Interviewer: The target is the fourth winged-helix domain of elongation factor SelB from a Solirubrobacterales bacterium: MRVDEGIVFAAESYRDMVERVVAHLKERETVTLAQVRDILGTSRRYAQALLEHMDQQRITRRVGDERVLRRR

The starting antibody Fv is: VH: QVQLQESGGGLVQPRGSLKLSCAASGFTLSSAPMNWVRQAPGKGLEWVARIFDSDPLEATYYADSVRDRFTISRDDSQSMLYLQMNNLKTEDTGIYYCVREYFLPQKDYWGQGTTLTVSS VL: DIQLTQSPSSLAVSAGEKVTMNCKSSQNLLFTPNGKSRLAWYRQKPGQSPKLLIYWASNRASGVPDRFTGSGSGTDFTLTISSVQAEDLAVYYCKQDRRPYTFGGGTKLEIK

Predicted complex (target, then binder):
Amino acid sequence: MRVDEGIVFAAESYRDMVERVVAHLKERETVTLAQVRDILGTSRRYAQALLEHMDQQRITRRVGDERVLRRR
Amino acid sequence: QVQLQESGGGLVQPRGSLKLSCAASGFTLSSAPMNWVRQAPGKGLEWVARIFDSDPLEATYYADSVRDRFTISRDDSQSMLYLQMNNLKTEDTGIYYCVREYFLPQKDYWGQGTTLTVSS
Amino acid sequence: DIQLTQSPSSLAVSAGEKVTMNCKSSQNLLFTPNGKSRLAWYRQKPGQSPKLLIYWASNRASGVPDRFTGSGSGTDFTLTISSVQAEDLAVYYCKQDRRPYTFGGGTKLEIK
């Protein structure tokens, strides 16, 4: 899965990352970039790219410094 | 805080049916991937089924050994996870654990298990 | 499916000794986004449910003592207990987090 210029994940890895972020959002309602880094154990660049891609796919939307699930 | 309590195990004849339950507390059941994992007597662990609704992906997944015989489901209003087991075989005998995947990787949550015995 | 092979199947040591056990995966477990392997270690004491010890091959789970160390990457992994205590009598399982999830056959640790 391509999530940004120069960032490509295997489809399996992408699914696992999205599921973890969605699980957090379903339980806590919002997520910050710092929280995504902790959830995935990845760099700021990868976490940012994933969140922006999730926004583009209409899974999440940005609210200030946080994201929420779009399908509310 | 988080507690998982399985129930419903027992003795069943081959080709019989049984429904296991897992009472969940301390979290919103629908927010977490939930699993059943089993352990045959004196043997290792085997993942059985998973439920989590995220995006357009299929919500339920099963091990090949139980596909078309077992159904994982949940009742979010009662905070209950279920495993409906049909056409039971002697090799289905074991302890069945309810397992919550946490979104942080440093922990997960296991119940204490419920025992299924399939014997003639 | 990814097969995990644990060795040895059992061992017995005296309290205070160092123990090493191995887990080998039939496929590479690297999780590219974080550079870590999707391999966990569990301890199952007699009559109890499994408890997570190590995640991502080398990270200790919450509350796990320093004597437990996970190492290795890719396909070959090791759990080391630096000074075995009586409470470490258990079966130890490795687990991989690719789908479908699979477990190793276990290593039984006995304390003399």

Where do they meet?

Designer: Mainly along the target's helical stretch from Glu12 to Arg28, and at Asp38 to Thr42. Antibody residues carry HC or LC for heavy or light chain, numbered sequentially along each; unprefixed residues are the target's. Every structure and outcome here is computed, not measured.

Interviewer: The first design changes HC Asp55, which grazes Ile59, to Trp, and LC Arg99, salt-bridged to Asp16 and Glu19 but near Arg15, to Leu. Beneficial, detrimental or neutral?

Designer: Neutral, as predicted, so the start remains the incumbent. The tryptophan meets Arg72 and the leucine Arg15. Relieving charge repulsion may offset the lost bridges.

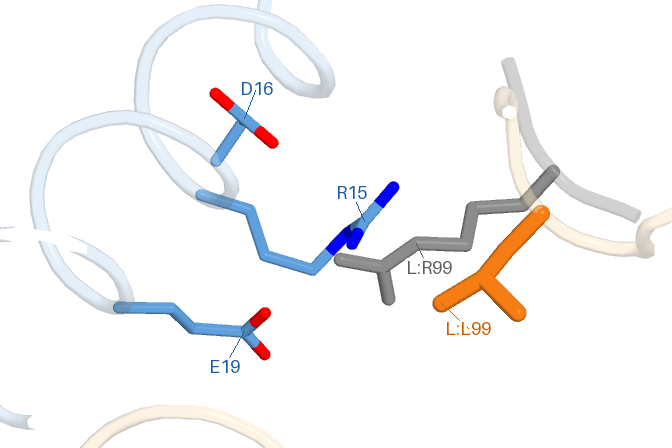
LC Arg99 to Leu near Arg15, Asp16 and Glu19, with old side chains gray, new ones orange and target residues blue. These views use one predicted model apiece and draw its polar contacts as dashes; the description keeps to bonds found in a majority of the models.

Interviewer: Try HC Leu104 to Phe, in contact with Asp38 and Ile39, and LC Arg38 to Gln, at a salt bridge to Asp16. Any binding penalty?

Designer: None predicted, and no bonus either. The phenylalanine keeps both neighbours and the glutamine hydrogen-bonds to Asp16, so each plausibly does the old job.

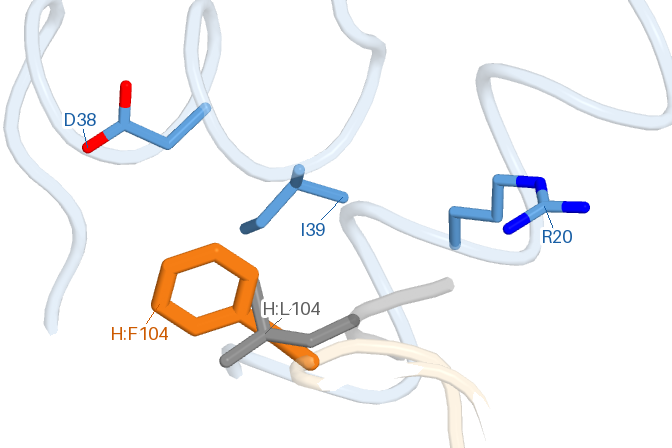
HC Leu104 to Phe beside Arg20, Asp38 and Ile39.

Interviewer: What verdict on HC Leu104 to Phe with LC Arg98 to Lys, where the arginine bridges to Glu12?

Designer: Unfavourable; predicted binding goes down. Lysine keeps the bridge, but the phenylalanine only skims Asp38 and Ile39. The partner mutation may affect how that ring settles.

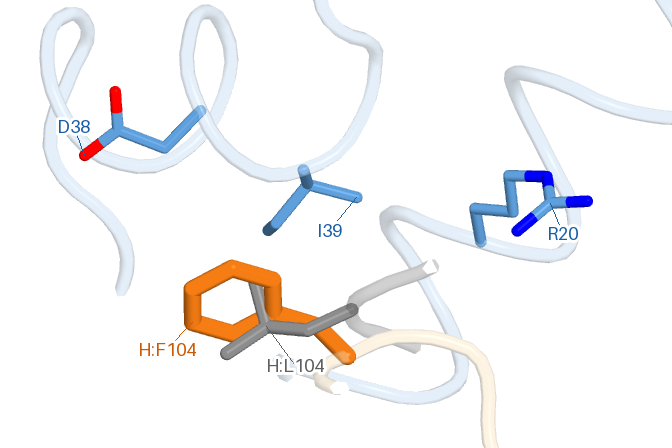
HC Leu104 to Phe with Arg20, Asp38 and Ile39.

Interviewer: HC Phe103 touches Arg20, Ala23, His24, Glu27, Arg28 and Ile39, while LC Trp56 covers Leu40 and Gly41. How would you label HC Phe103 to Asp with LC Trp56 to Ser?

Designer: Strongly detrimental in the prediction, with no reliable placement of the antibody. Replacing two aromatics with small polar groups probably removes too much buried surface.

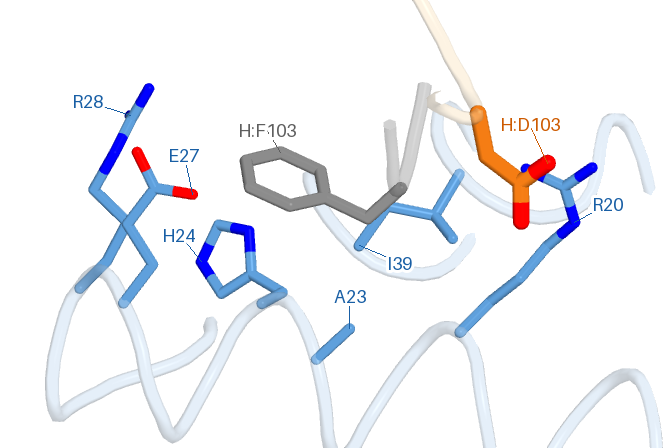
HC Phe103 to Asp, laid onto the earlier pose, among Arg20, Ala23, His24, Glu27, Arg28 and Ile39.

Interviewer: Is there a penalty for HC Leu104 to Phe with LC Asn59 to Thr, a position lacking steady contact?

Designer: None; it's a predicted bonus, and both mutations enter the incumbent. The ring rests on Asp38 and Ile39, while the threonine stays off the target. Several polar bonds disappear, so the contacts don't readily explain the gain.

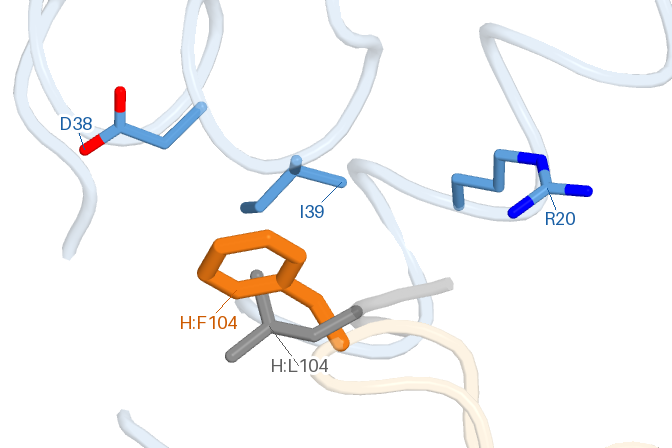
HC Leu104 to Phe near Arg20, Asp38 and Ile39.

Interviewer: HC Gln106 brushes Arg20. LC Pro33 lies against Ser13 and Met17, with a backbone hydrogen bond to Thr42. Your verdict on HC Gln106 to Tyr and LC Pro33 to Phe?

Designer: Very unfavourable; modelled binding falls sharply. The tyrosine adds little, though the phenylalanine reaches Phe9 and Tyr46 and keeps the backbone bond. Proline's rigidity may matter more than extra contact.

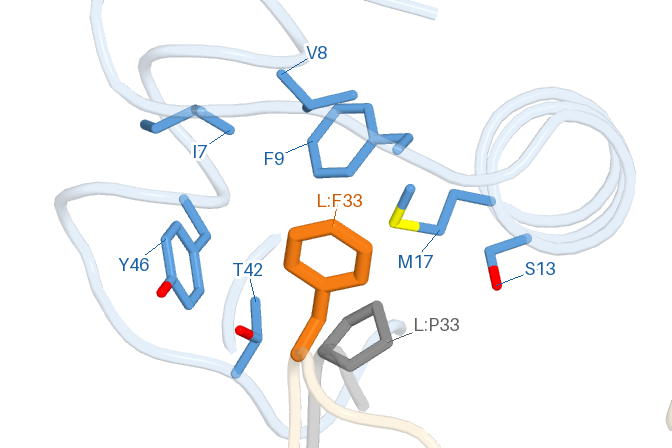
LC Pro33 to Phe among Phe9, Ser13, Met17, Thr42 and Tyr46.

Interviewer: Choose a label for HC Leu57 to Gln, against Arg15, with HC Phe103 to Tyr, against Arg20 and Ala23.

Designer: Heavily detrimental, by prediction. The tyrosine keeps those neighbours, but the glutamine loses contact and the antibody shifts. Either site may dislike added polarity.

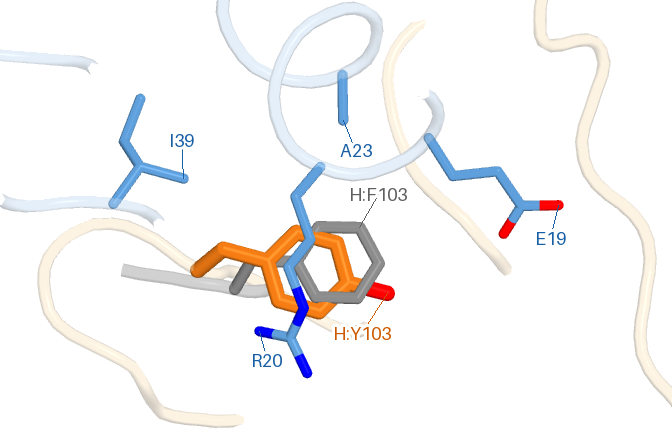
HC Phe103 to Tyr beside Glu19, Arg20, Ala23 and Ile39.

Interviewer: In the incumbent, LC Arg38 bridges to Glu12 and Asp16 near Arg20, and LC Arg99 bonds to Glu12 and Glu19. Any cost to LC Arg38 to Gln with LC Arg99 to Leu?

Designer: None; predicted binding improves, and both are carried forward. The glutamine hydrogen-bonds to Asp16, the leucine leans on Arg15, and HC Tyr102 gains a hydrogen bond to Glu27. With arginines among the target's acids here, neutral side chains may fit more comfortably.

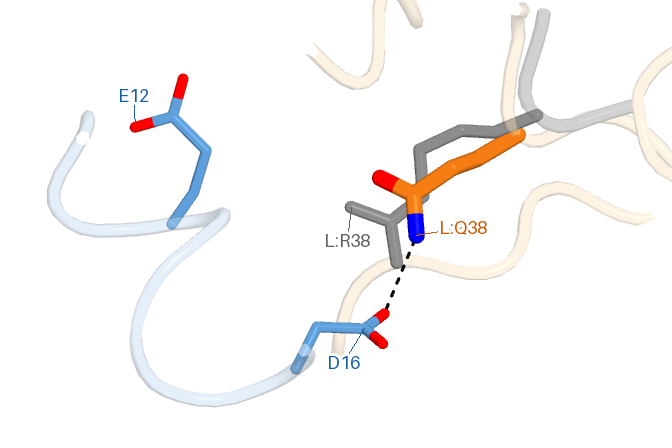
LC Arg38 to Gln near Glu12 and Asp16.

Interviewer: What's the verdict on HC Phe104 to Leu, over Asp38 and Ile39, with HC Gln106 to Asn, at the edge of Arg20?

Designer: Unfavourable; computed binding drops a long way. The leucine retains only Ile39 and the asparagine has no steady partner. Both smaller residues seem to fall short.

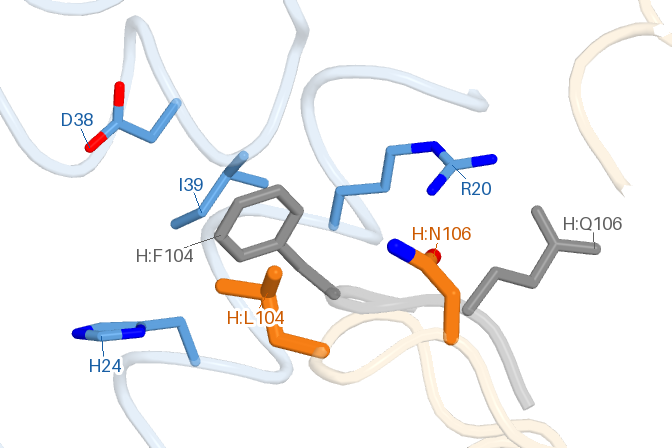
HC Phe104 to Leu and HC Gln106 to Asn near Arg20, His24, Asp38 and Ile39.

Interviewer: And your label for HC Phe104 to Leu with LC Asn34 to Phe, next to Gly41?

Designer: Severely detrimental in the model. The antibody docks differently, with the leucine on Ala11 and Tyr14 and the new ring among Ile7, Phe9, Ala49 and His53. That ring may be too bulky for the original arrangement.

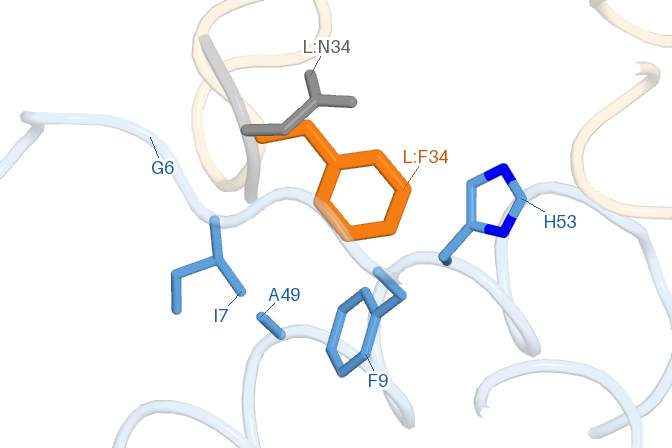
LC Asn34 to Phe, with the old binder laid onto the new pose, near Ile7, Phe9, Ala49 and His53.

Interviewer: Does binding pay for LC Ala57 to Glu, off the target, with LC Leu99 to Arg, against Arg15?

Designer: Yes, there's a predicted penalty. The glutamate finds no partner. The arginine regains Glu19 but gives up the contact with Arg15, whose positive charge may make it an awkward neighbour.

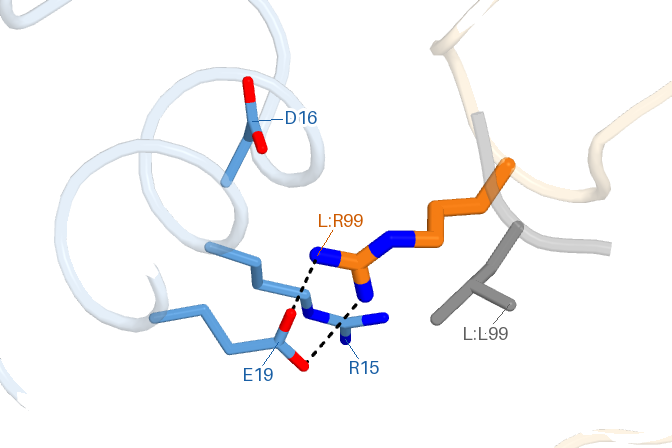
LC Leu99 to Arg near Arg15, Asp16 and Glu19.

Interviewer: How do you judge LC Gln38 to Arg, at the Asp16 hydrogen bond, with LC Leu99 to Trp, beside Arg15?

Designer: Very unfavourable; expected binding plunges. The arginine bridges to Asp16, and the tryptophan makes a backbone bond to Glu12 but leaves Arg15. HC Tyr102 loses its bond to Glu27, suggesting that charge or bulk here disturbs the wider fit.

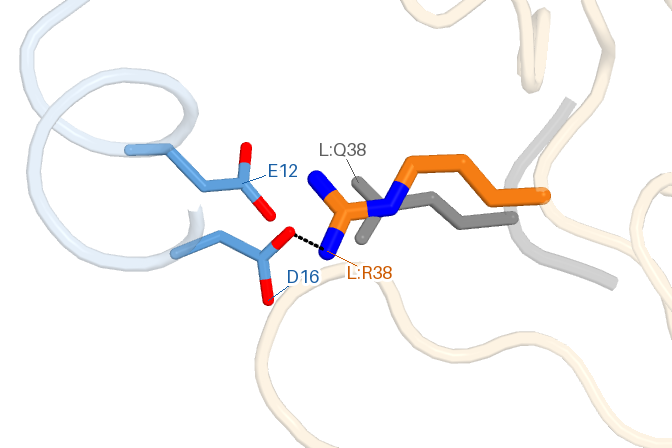
LC Gln38 to Arg beside Glu12 and Asp16.

Interviewer: HC Asp55 now bridges to Arg72, and HC Leu57 touches Arg15 and Val18. Which label fits HC Asp55 to Trp with HC Leu57 to Ile?

Designer: Beneficial, as modelled, and both join the incumbent. The tryptophan lies against Ile59 and Arg72, while the isoleucine adds Tyr14 and Glu19. Broader nonpolar contact probably outweighs the salt bridge, though neither mutation can take sole credit.

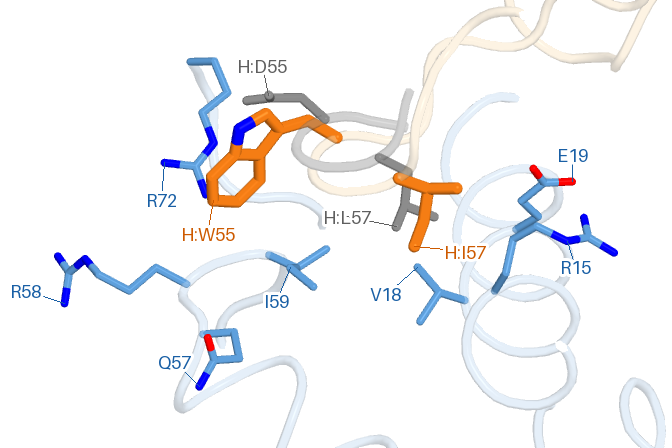
HC Leu57 to Ile and HC Asp55 to Trp near Arg15, Val18, Glu19, Ile59 and Arg72.

Interviewer: Any penalty from HC Ile57 to Val, in that same patch, with HC Phe104 to Arg, over Asp38 and Ile39?

Designer: Yes, a large predicted one. The valine loses Tyr14, and the arginine touches Ile39 without pairing with Asp38. Both sites apparently lose useful packing.

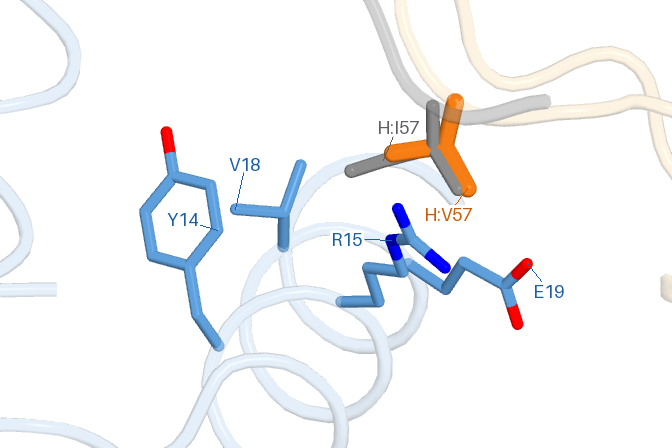
HC Ile57 to Val among Tyr14, Arg15, Val18 and Glu19.

Interviewer: Your verdict on HC Phe104 to Arg with HC Ser54 to Gly, where the serine meets Glu19 and Val22?

Designer: Unfavourable; predicted binding is far lower. The glycine only grazes Val18 and Val22, and the arginine hardly reaches Ile39. Two large drops share that arginine, making it suspect, though it never appears alone.

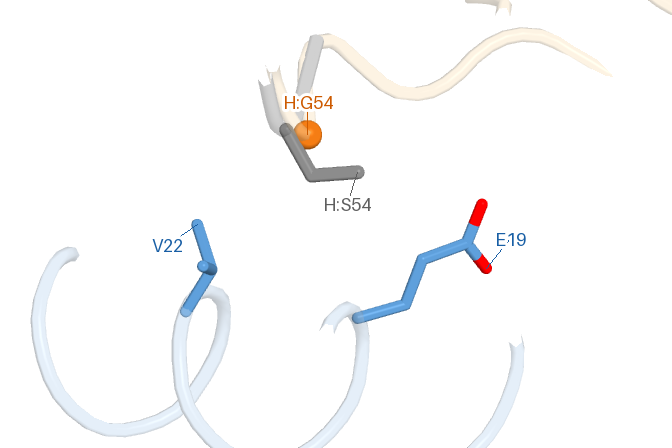
HC Ser54 to Gly beside Glu19 and Val22.

Interviewer: HC Asp53 has a backbone hydrogen bond to Lys26, and HC Tyr102 hydrogen-bonds to Glu27. Label HC Asp53 to Glu with HC Tyr102 to Phe.

Designer: Markedly detrimental, by computation. The Lys26 bond survives, but the phenylalanine leaves the target. The missing hydroxyl is a likely contributor.

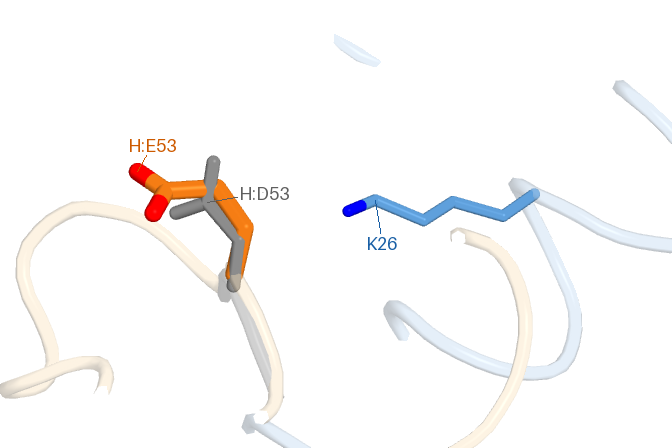
HC Asp53 to Glu next to Lys26.

Interviewer: HC Phe52 spans Glu19, Val22, Ala23 and Lys26, and LC Gln38 bonds to Asp16. Is there a cost to HC Phe52 to Val with LC Gln38 to Thr?

Designer: Yes, a predicted penalty. The valine keeps only Glu19 and the threonine loses Asp16. Both look too short.

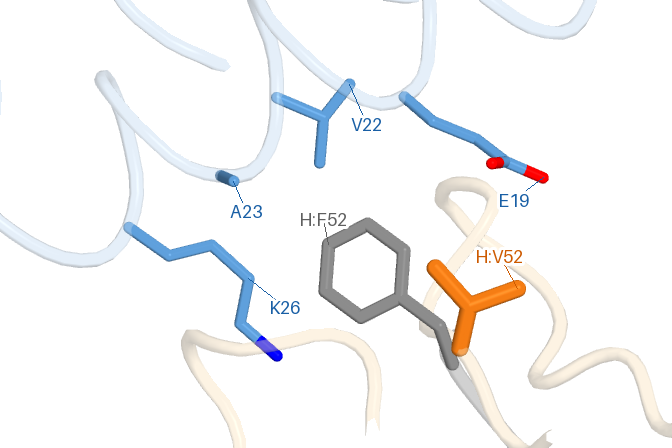
HC Phe52 to Val with Glu19, Val22, Ala23 and Lys26.

Interviewer: What verdict for HC Asp53 to Tyr, at the Lys26 bond, with LC Asp97 to Thr, which brushes Glu12, Arg15 and Asp16?

Designer: Unfavourable; modelled binding goes down steeply. The tyrosine loses the Lys26 bond, the threonine just skims Asp16, and HC Ile57 loses Tyr14 and Glu19. The aspartates may help hold their loops in shape.

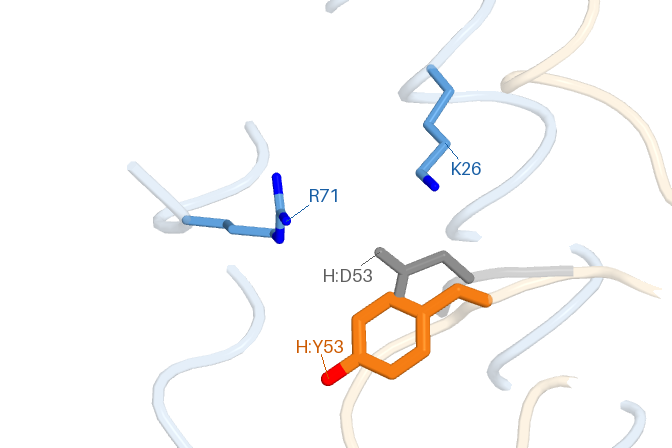
HC Asp53 to Tyr near Lys26 and Arg71.

Interviewer: Which design comes out best?

Designer: The one carrying HC Asp55 to Trp, HC Leu57 to Ile, HC Leu104 to Phe, LC Arg38 to Gln, LC Asn59 to Thr and LC Arg99 to Leu. It is predicted to bind far better than the start, with a confidently modelled interface: VH: QVQLQESGGGLVQPRGSLKLSCAASGFTLSSAPMNWVRQAPGKGLEWVARIFDSWPIEATYYADSVRDRFTISRDDSQSMLYLQMNNLKTEDTGIYYCVREYFFPQKDYWGQGTTLTVSS VL: DIQLTQSPSSLAVSAGEKVTMNCKSSQNLLFTPNGKSQLAWYRQKPGQSPKLLIYWASTRASGVPDRFTGSGSGTDFTLTISSVQAEDLAVYYCKQDRLPYTFGGGTKLEIK

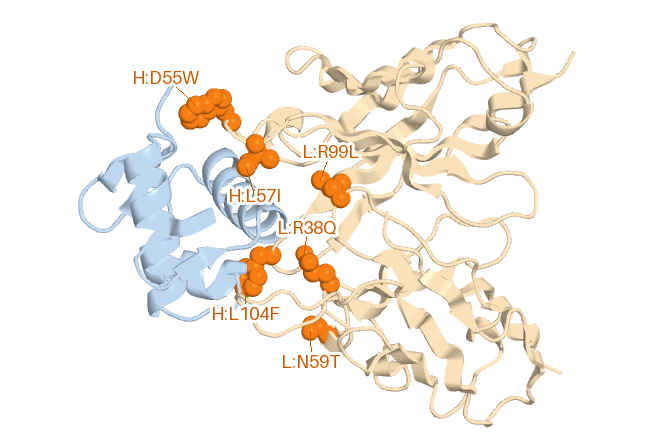
The final complex, with the target pale blue, the binder pale orange and side chains that differ from the start as orange spheres.

Interviewer: So what does this target want?

Designer: Mutations come in pairs, so individual preferences are inferences. The predictions favour nonpolar coverage despite the charged surface: HC Phe52 and HC Phe103 along the helix around Ala23, HC Phe104 over Asp38 and Ile39, HC Ile57 by Val18, HC Trp55 against Ile59 and Arg72, and LC Leu99 beside Arg15. They also favour hydrogen bonds from HC Tyr102 to Glu27 and LC Gln38 to Asp16, along with keeping HC Asp53 by Lys26 and LC Pro33 by Met17.

They argue against shrinking the nonpolar anchors or making them polar, putting bulky rings at LC 33, LC 34 or LC 99, and placing arginine at LC 38, LC 99 or HC 104 just because an acid lies nearby.